Swaps in a minibinder against the glutamate mutase sigma subunit

The target was the glutamate mutase sigma subunit from Pseudomonadota.

Target sequence: MMAFNKTVLLMTVPSDSHSWNLVFMEFLLNDFGYKVDNMGPNTPMDEVIERLHSHGYAMVVVSTVNGHGYIEGTQLARRIRSETKHAEALYIGGKICTENDARTIAQHSDTLMAAGFDEVFDDSVANSFDAFQRLVSAQLYPTYLEKRVAG

Starting binder: SRSFRILSNELLRVMRDADGNEERFYSMDVVSERGNVFRVFHASITADEDDDPEDGPQSGIVIAPDGTVRALPDGAPSYDELLDLVDDVIAELD

Backbone model:
Amino acid sequence: MMAFNKTVLLMTVPSDSHSWNLVFMEFLLNDFGYKVDNMGPNTPMDEVIERLHSHGYAMVVVSTVNGHGYIEGTQLARRIRSETKHAEALYIGGKICTENDARTIAQHSDTLMAAGFDEVFDDSVANSFDAFQRLVSAQLYPTYLEKRVAG
Amino acid sequence: SRSFRILSNELLRVMRDADGNEERFYSMDVVSERGNVFRVFHASITADEDDDPEDGPQSGIVIAPDGTVRALPDGAPSYDELLDLVDDVIAELD
């Protein structure tokens, strides 16, 4: 019964003008069987809120590569959780900040999760795209993946 | 020279960025010498729509058969150099 809501809302932060990361993420999600509503670069937060008021999504994915994702992502998550009824998964990934220090990355991840993200996939953490892929695959095909896990 | 063969390379999307550059996005399937199929999503950016997409900057990600995903290093100046980066990833993951 996974067919009812297989659409992902995909976006970036307002200051991020990159398109390639959104298109690659869309292709990856399509490959896993999701339909994608891609809001494009420089995603205005007001448009995200309006979209979430008028549509239901299986999950919301923020992909950002300009290093401003920590500050703008925190603001976005707080708005989503306070201004919308979206209760499903909310994820952020990419080059979220310019720091490569593990302590700083962990602190930023904790703050993003406290703001409302269910998971944070920072490119500085090894295999972050792989962790994301496995998570979204489990949500789409939970029984199938359970059968493929070695005992 | 390379340890893989290209099975397909399909143009999926053409877009124009805010600066007017043309972005072309592809899905490419390649097979390693071990017979494992990797999927490569890659893109080229050209300033002029008459420019050869193979001669401009490239970016991409590689998806291994087990679901492992690797972003290719930034800055490949051509499609041939993108393929060399793909070869390096396959050598690591295969």

All structures and outcomes here were computed rather than measured, with each effect judged by comparing the scores of predicted interfaces.

The first trial, L12->S on the binder's first strand, made the modelled interaction much weaker. Leucine had rested against the target's F27. Serine still reached that ring, but the binder shifted and its R70 lost a hydrogen bond to the target's N127. A small polar side chain probably made a poor cover for the aromatic surface. The starting design remained the parent.

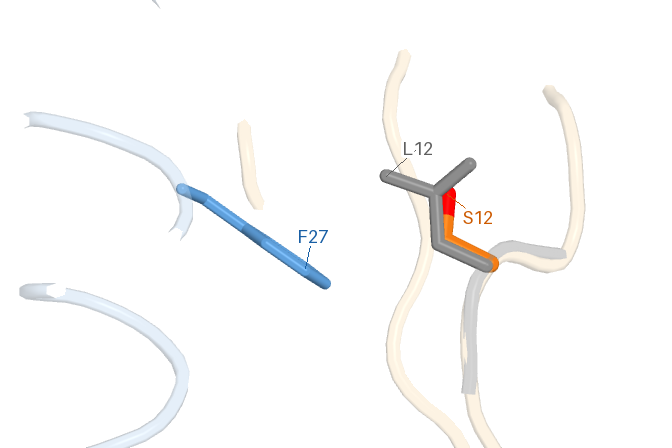
L12->S beside target F27, with the old binder laid onto the new pose, the old side chain in gray, the new one in orange and target residues in blue. Each close-up shows one of several predicted models, with close polar atoms joined by dashes; the text counts only contacts that most of the models share.

The second trial combined L12->I/I61->M and was predicted to bind worse. Isoleucine 12 kept the contact with the target's F27, while methionine 61, on the fourth strand, extended from the target's F24 to W20. The binder moved, gaining contacts with the target's W20, V23 and L28, but its R13 and F25 came away from F27 and its R70 lost the bond to N127. Neither swap could be blamed alone, and both were dropped.

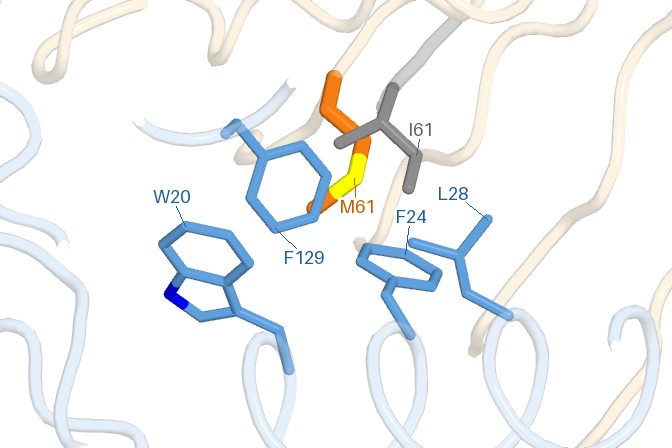
I61->M with target W20, F24, L28 and F129.

R13->K, on the first strand, was far inferior by the score. Arginine had formed a salt bridge with the target's E26 and lain against F27. With lysine, the binder could not be placed reliably, so there were no new contacts to read. Since the charge was unchanged, arginine's reach and flat, hydrogen-bonding tip may have been what mattered. The parent stayed.

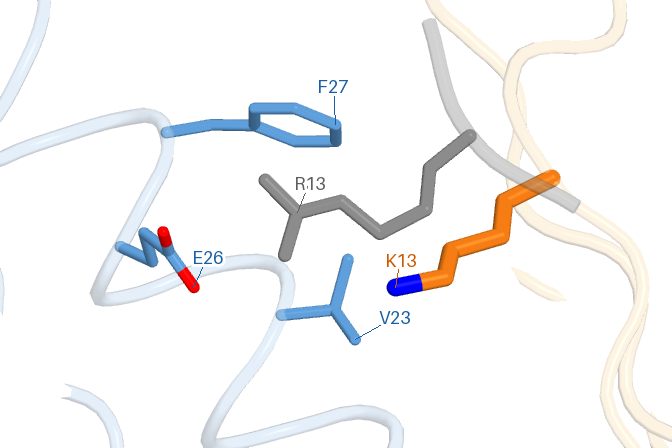
R13->K with target V23, E26 and F27.

With S59->I, on the fourth strand, the modelled interaction grew stronger. Serine had only grazed the target's F24, whereas isoleucine sat against both W20 and F24. A larger nonpolar side chain likely suited these aromatic rings by burying more of their surface. The gain came despite the loss of the hydrogen bond from binder R70 to target N127, and this design became the parent.

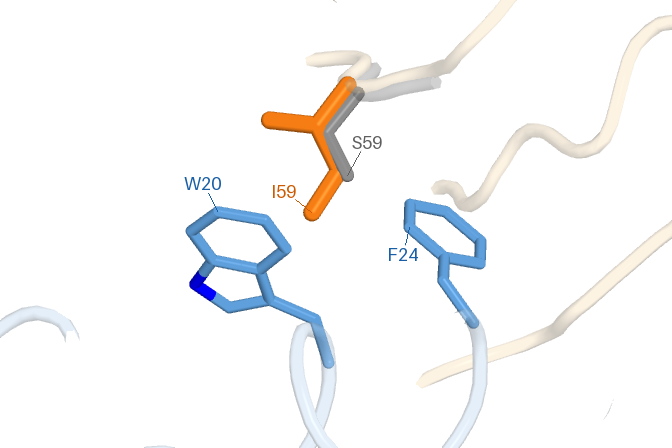
S59->I with target W20 and F24.

F41->K, on the third strand, was predicted to bind much worse. Phenylalanine had touched both F24 and F27 of the target, and lysine kept only F24. The binder's I61 also lost F24, although its M15 picked up the target's V23 and its E23 formed a hydrogen bond to S19. Putting a flexible, charged chain in place of a ring probably disrupted the hydrophobic contact. The swap was discarded.

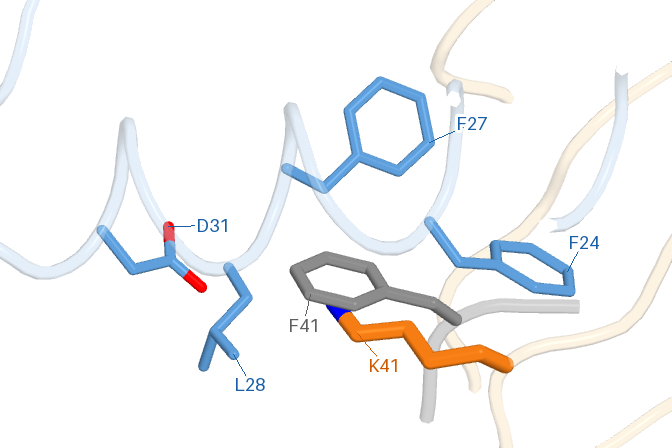
F41->K with target F24, F27, L28 and D31.

Next door, H42->L gave a weaker modelled interaction and was not kept. Histidine and leucine each made only marginal contact with the target's F24, so the contacts did not explain the loss. Neighboring side chains on a strand usually point opposite ways, and this one may have mattered more to the binder's own structure.

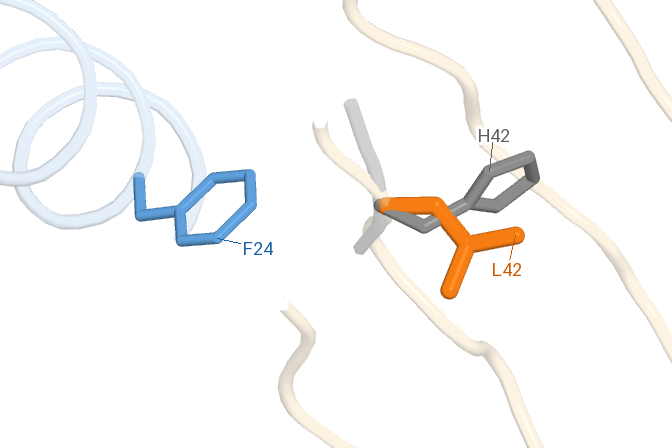
H42->L near target F24.

The trial of V69->R, on the fifth strand, came out far inferior by the score. Valine had leaned on the target's F129. Arginine reached L28, F32 and Q133 as well and made a salt bridge with D31, while the binder's R13 lost its contact with F27. The added contacts may not have repaid the cost of crowding a long, charged side chain among nonpolar ones. The parent was retained.

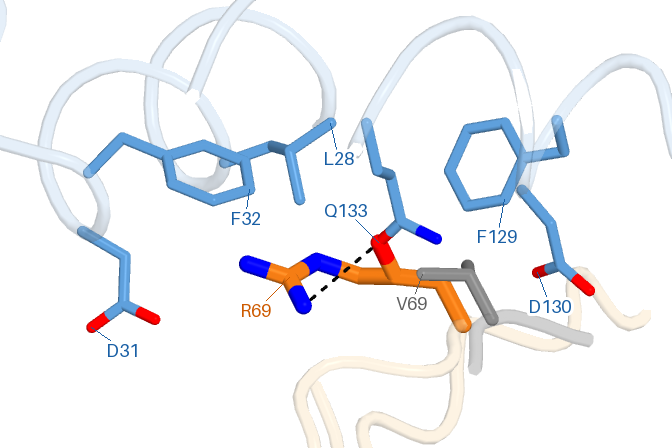
V69->R with target L28, D31, F32, F129, D130 and Q133.

At the same position, V69->I left predicted binding about unchanged. Isoleucine held on to the target's F129 and added L28. The site appeared to accept either branched hydrophobic residue, with no clear reward for the extra carbon, so valine stayed.

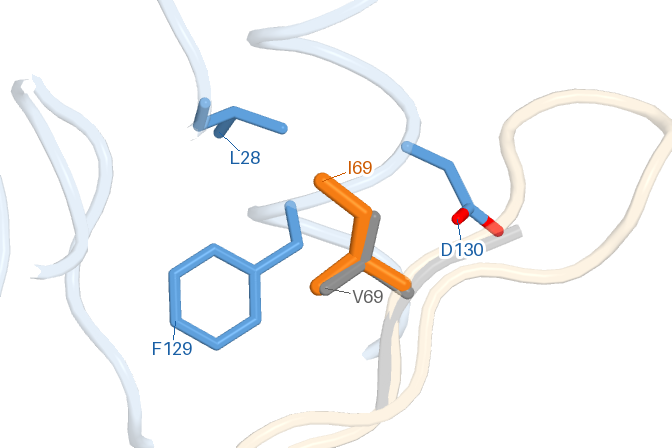
V69->I with target L28, F129 and D130.

The pair I59->M/A71->W was predicted to bind better. Methionine 59 touched the target's W20 and F24, as isoleucine had. On the fifth strand, alanine 71 had made no lasting contact, but tryptophan spread across the target's W20, F24, L28 and F129, and the binder's I61 gained L28. The broad indole ring plausibly covered a hydrophobic patch that alanine left open, though the swaps were not tested separately. Both went into the new parent.

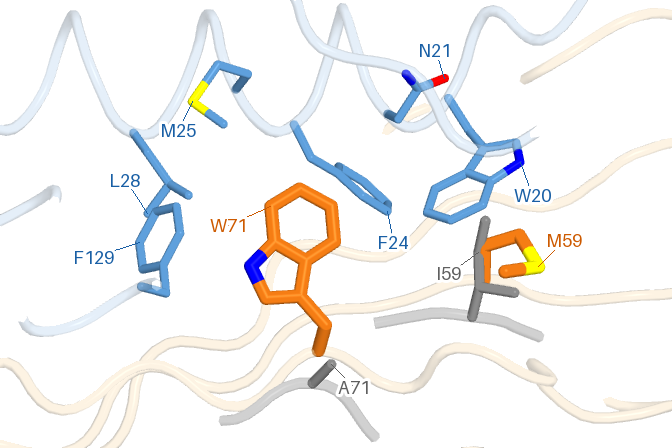
A71->W and I59->M with target W20, N21, F24, M25, L28 and F129.

F41->Y strengthened the modelled interaction and was carried forward. Tyrosine preserved phenylalanine's contacts with the target's F24 and F27, and it also met D31 and hydrogen-bonded to it. Elsewhere, the binder's M15 gained the target's V23. Unlike lysine, tyrosine seemed to match both sides of this site, offering a ring to the aromatic residues and a hydroxyl to the acid at their edge.

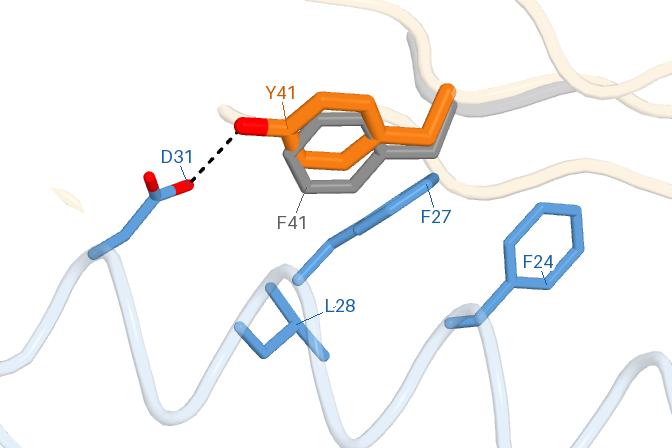
F41->Y with target F24, F27, L28 and D31.

For L12->I/W71->V, predicted binding was much worse. Position 12 still touched the target's F27, and the binder's R13 regained that ring, but valine 71 held none of tryptophan's contacts with W20, F24, L28 and F129. Uncovering that patch was the likelier main cause. However, L12->I had appeared in an earlier losing pair and may have contributed. Neither swap was kept.

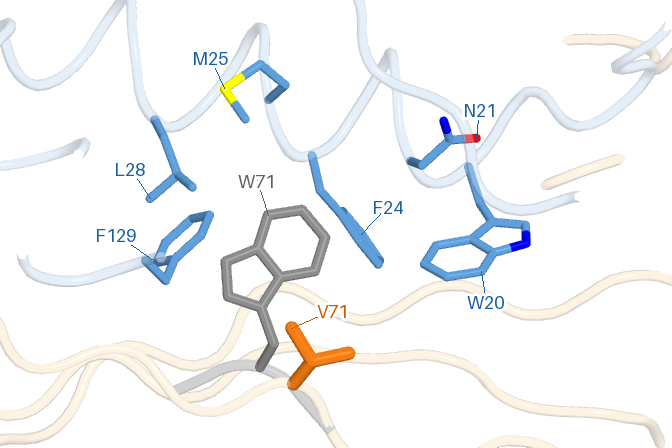
W71->V with target W20, N21, F24, M25, L28 and F129.

I63->V, on the fourth strand, was about level with the parent by the score. Isoleucine had pressed against the target's L28, which the shorter valine only brushed. The binder's I61 and W71 also covered L28 in the parent, perhaps making this contact dispensable. Isoleucine was left in place.

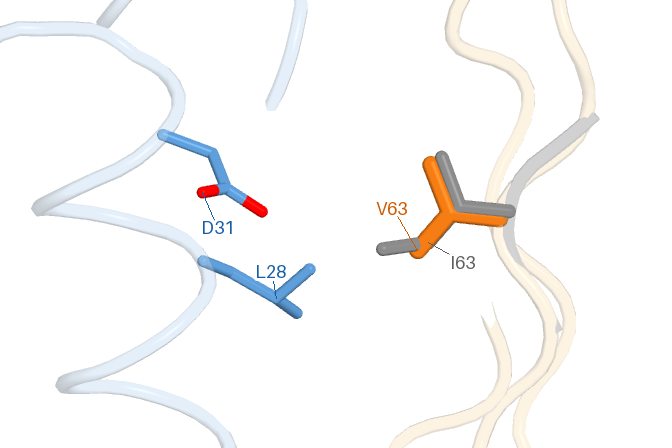
I63->V with target L28 and D31.

The modelled interaction became far weaker with L12->F/G67->R. Phenylalanine 12 stayed on the target's F27. Arginine 67, on the fifth strand, kept glycine's backbone hydrogen bond to the target's Q133, added another to the backbone of D31, and lay along D31 and F32. The binder's V69 gained Q133, but its M15 lost the target's V23 and its F25 lost F27. A bulkier residue at 12 might have displaced its neighbors, or losing glycine might have strained the backbone. The trial could not separate these, and the pair was dropped.

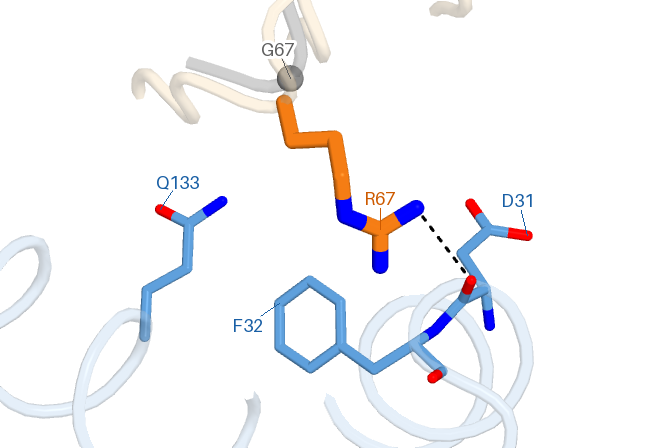
G67->R with target D31, F32 and Q133.

L12->N/H42->N was also much inferior by the score, and was set aside. In the parent, leucine had covered the target's F27 and histidine had just skimmed F24. The variant had no dependable placement on the target. A polar residue at 12 fitted the earlier loss with serine, but position 42 had also proved sensitive, so either swap could have been responsible.

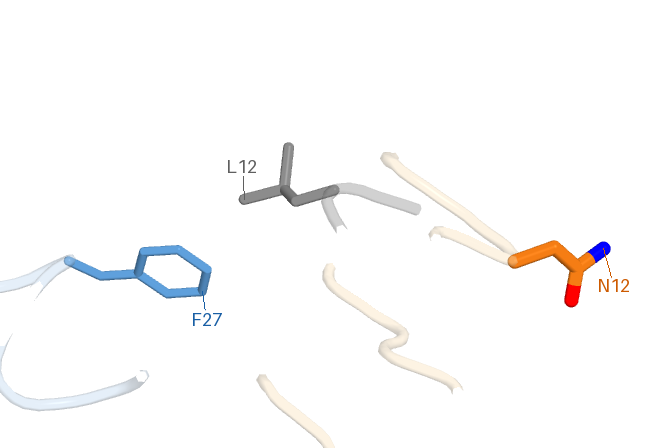
L12->N beside target F27, with the variant laid onto the earlier design's pose.

R13->Y was predicted to bind far worse. Tyrosine lay against the target's F27 but gave up arginine's salt bridge with E26. The binder's M15 also lost the target's V23, and its Y41 no longer rested against D31, though it kept the hydrogen bond. Together with the lysine result, this suggested that neither a ring nor a positive charge alone could replace arginine, which stayed.

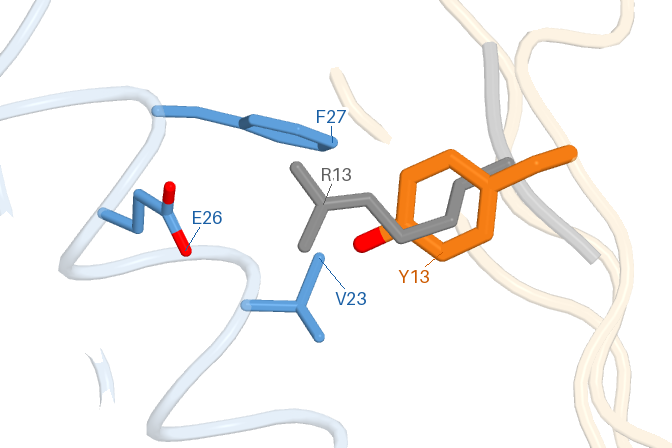
R13->Y with target V23, E26 and F27.

E23->L/F25->T, both on the second strand, greatly weakened the modelled interaction. The binder's E23 had been at the fringe of the target's S19 and W20, while its F25 had nestled among W20, V23, F24 and F27. No trustworthy bound arrangement emerged for the variant. Replacing so central a ring with a small polar residue was the more probable cause, although it was not isolated. The parent was unchanged.

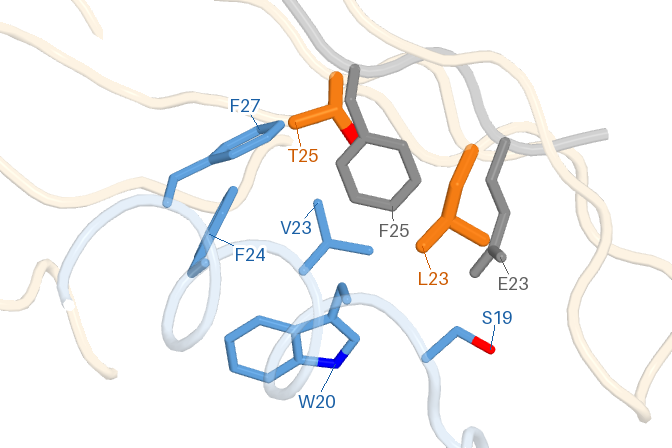
F25->T and E23->L with target S19, W20, V23, F24 and F27.

The best design overall came from the tenth trial and differed from the start by F41->Y/S59->M/A71->W. It was predicted to bind far better than the starting binder, and its interface was modelled with confidence.

Final binder: SRSFRILSNELLRVMRDADGNEERFYSMDVVSERGNVFRVYHASITADEDDDPEDGPQMGIVIAPDGTVRWLPDGAPSYDELLDLVDDVIAELD

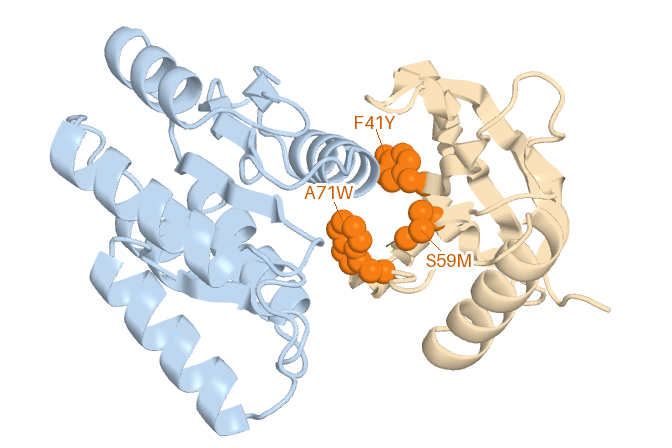
The whole final complex, with the target in pale blue, the binder in pale orange and the side chains that differ from the start as orange spheres.

Overall, the predictions favored a binder whose strands laid nonpolar side chains over the target's helical patch of W20, V23, F24, F27, L28 and F129. On the binder, this meant aromatic rings at 25 and 41, leucine at 12 against F27, and a hydrophobic residue such as isoleucine or methionine at 59. Tryptophan at 71 spanned the patch from W20 to F129, though its support came only from paired swaps. The binder's M15, A43 and I61 completed the cover, while positions 63 and 69 tolerated either valine or isoleucine.

Around that patch, the predictions favored specific polar partners: arginine at binder position 13 for the target's E26, and the hydroxyl of tyrosine 41 for D31. The final model also had a salt bridge from binder R70 to target D130 and a backbone hydrogen bond from binder G67 to target Q133, neither tested alone. The changes to avoid were charged side chains at 41 or 69, small polar ones at 12, lysine or tyrosine at 13, and probably any shrinking of the rings at 25 and 71. Histidine 42 was best left alone despite its slight contact. Extra contacts, even a new salt bridge, did not by themselves improve predicted binding.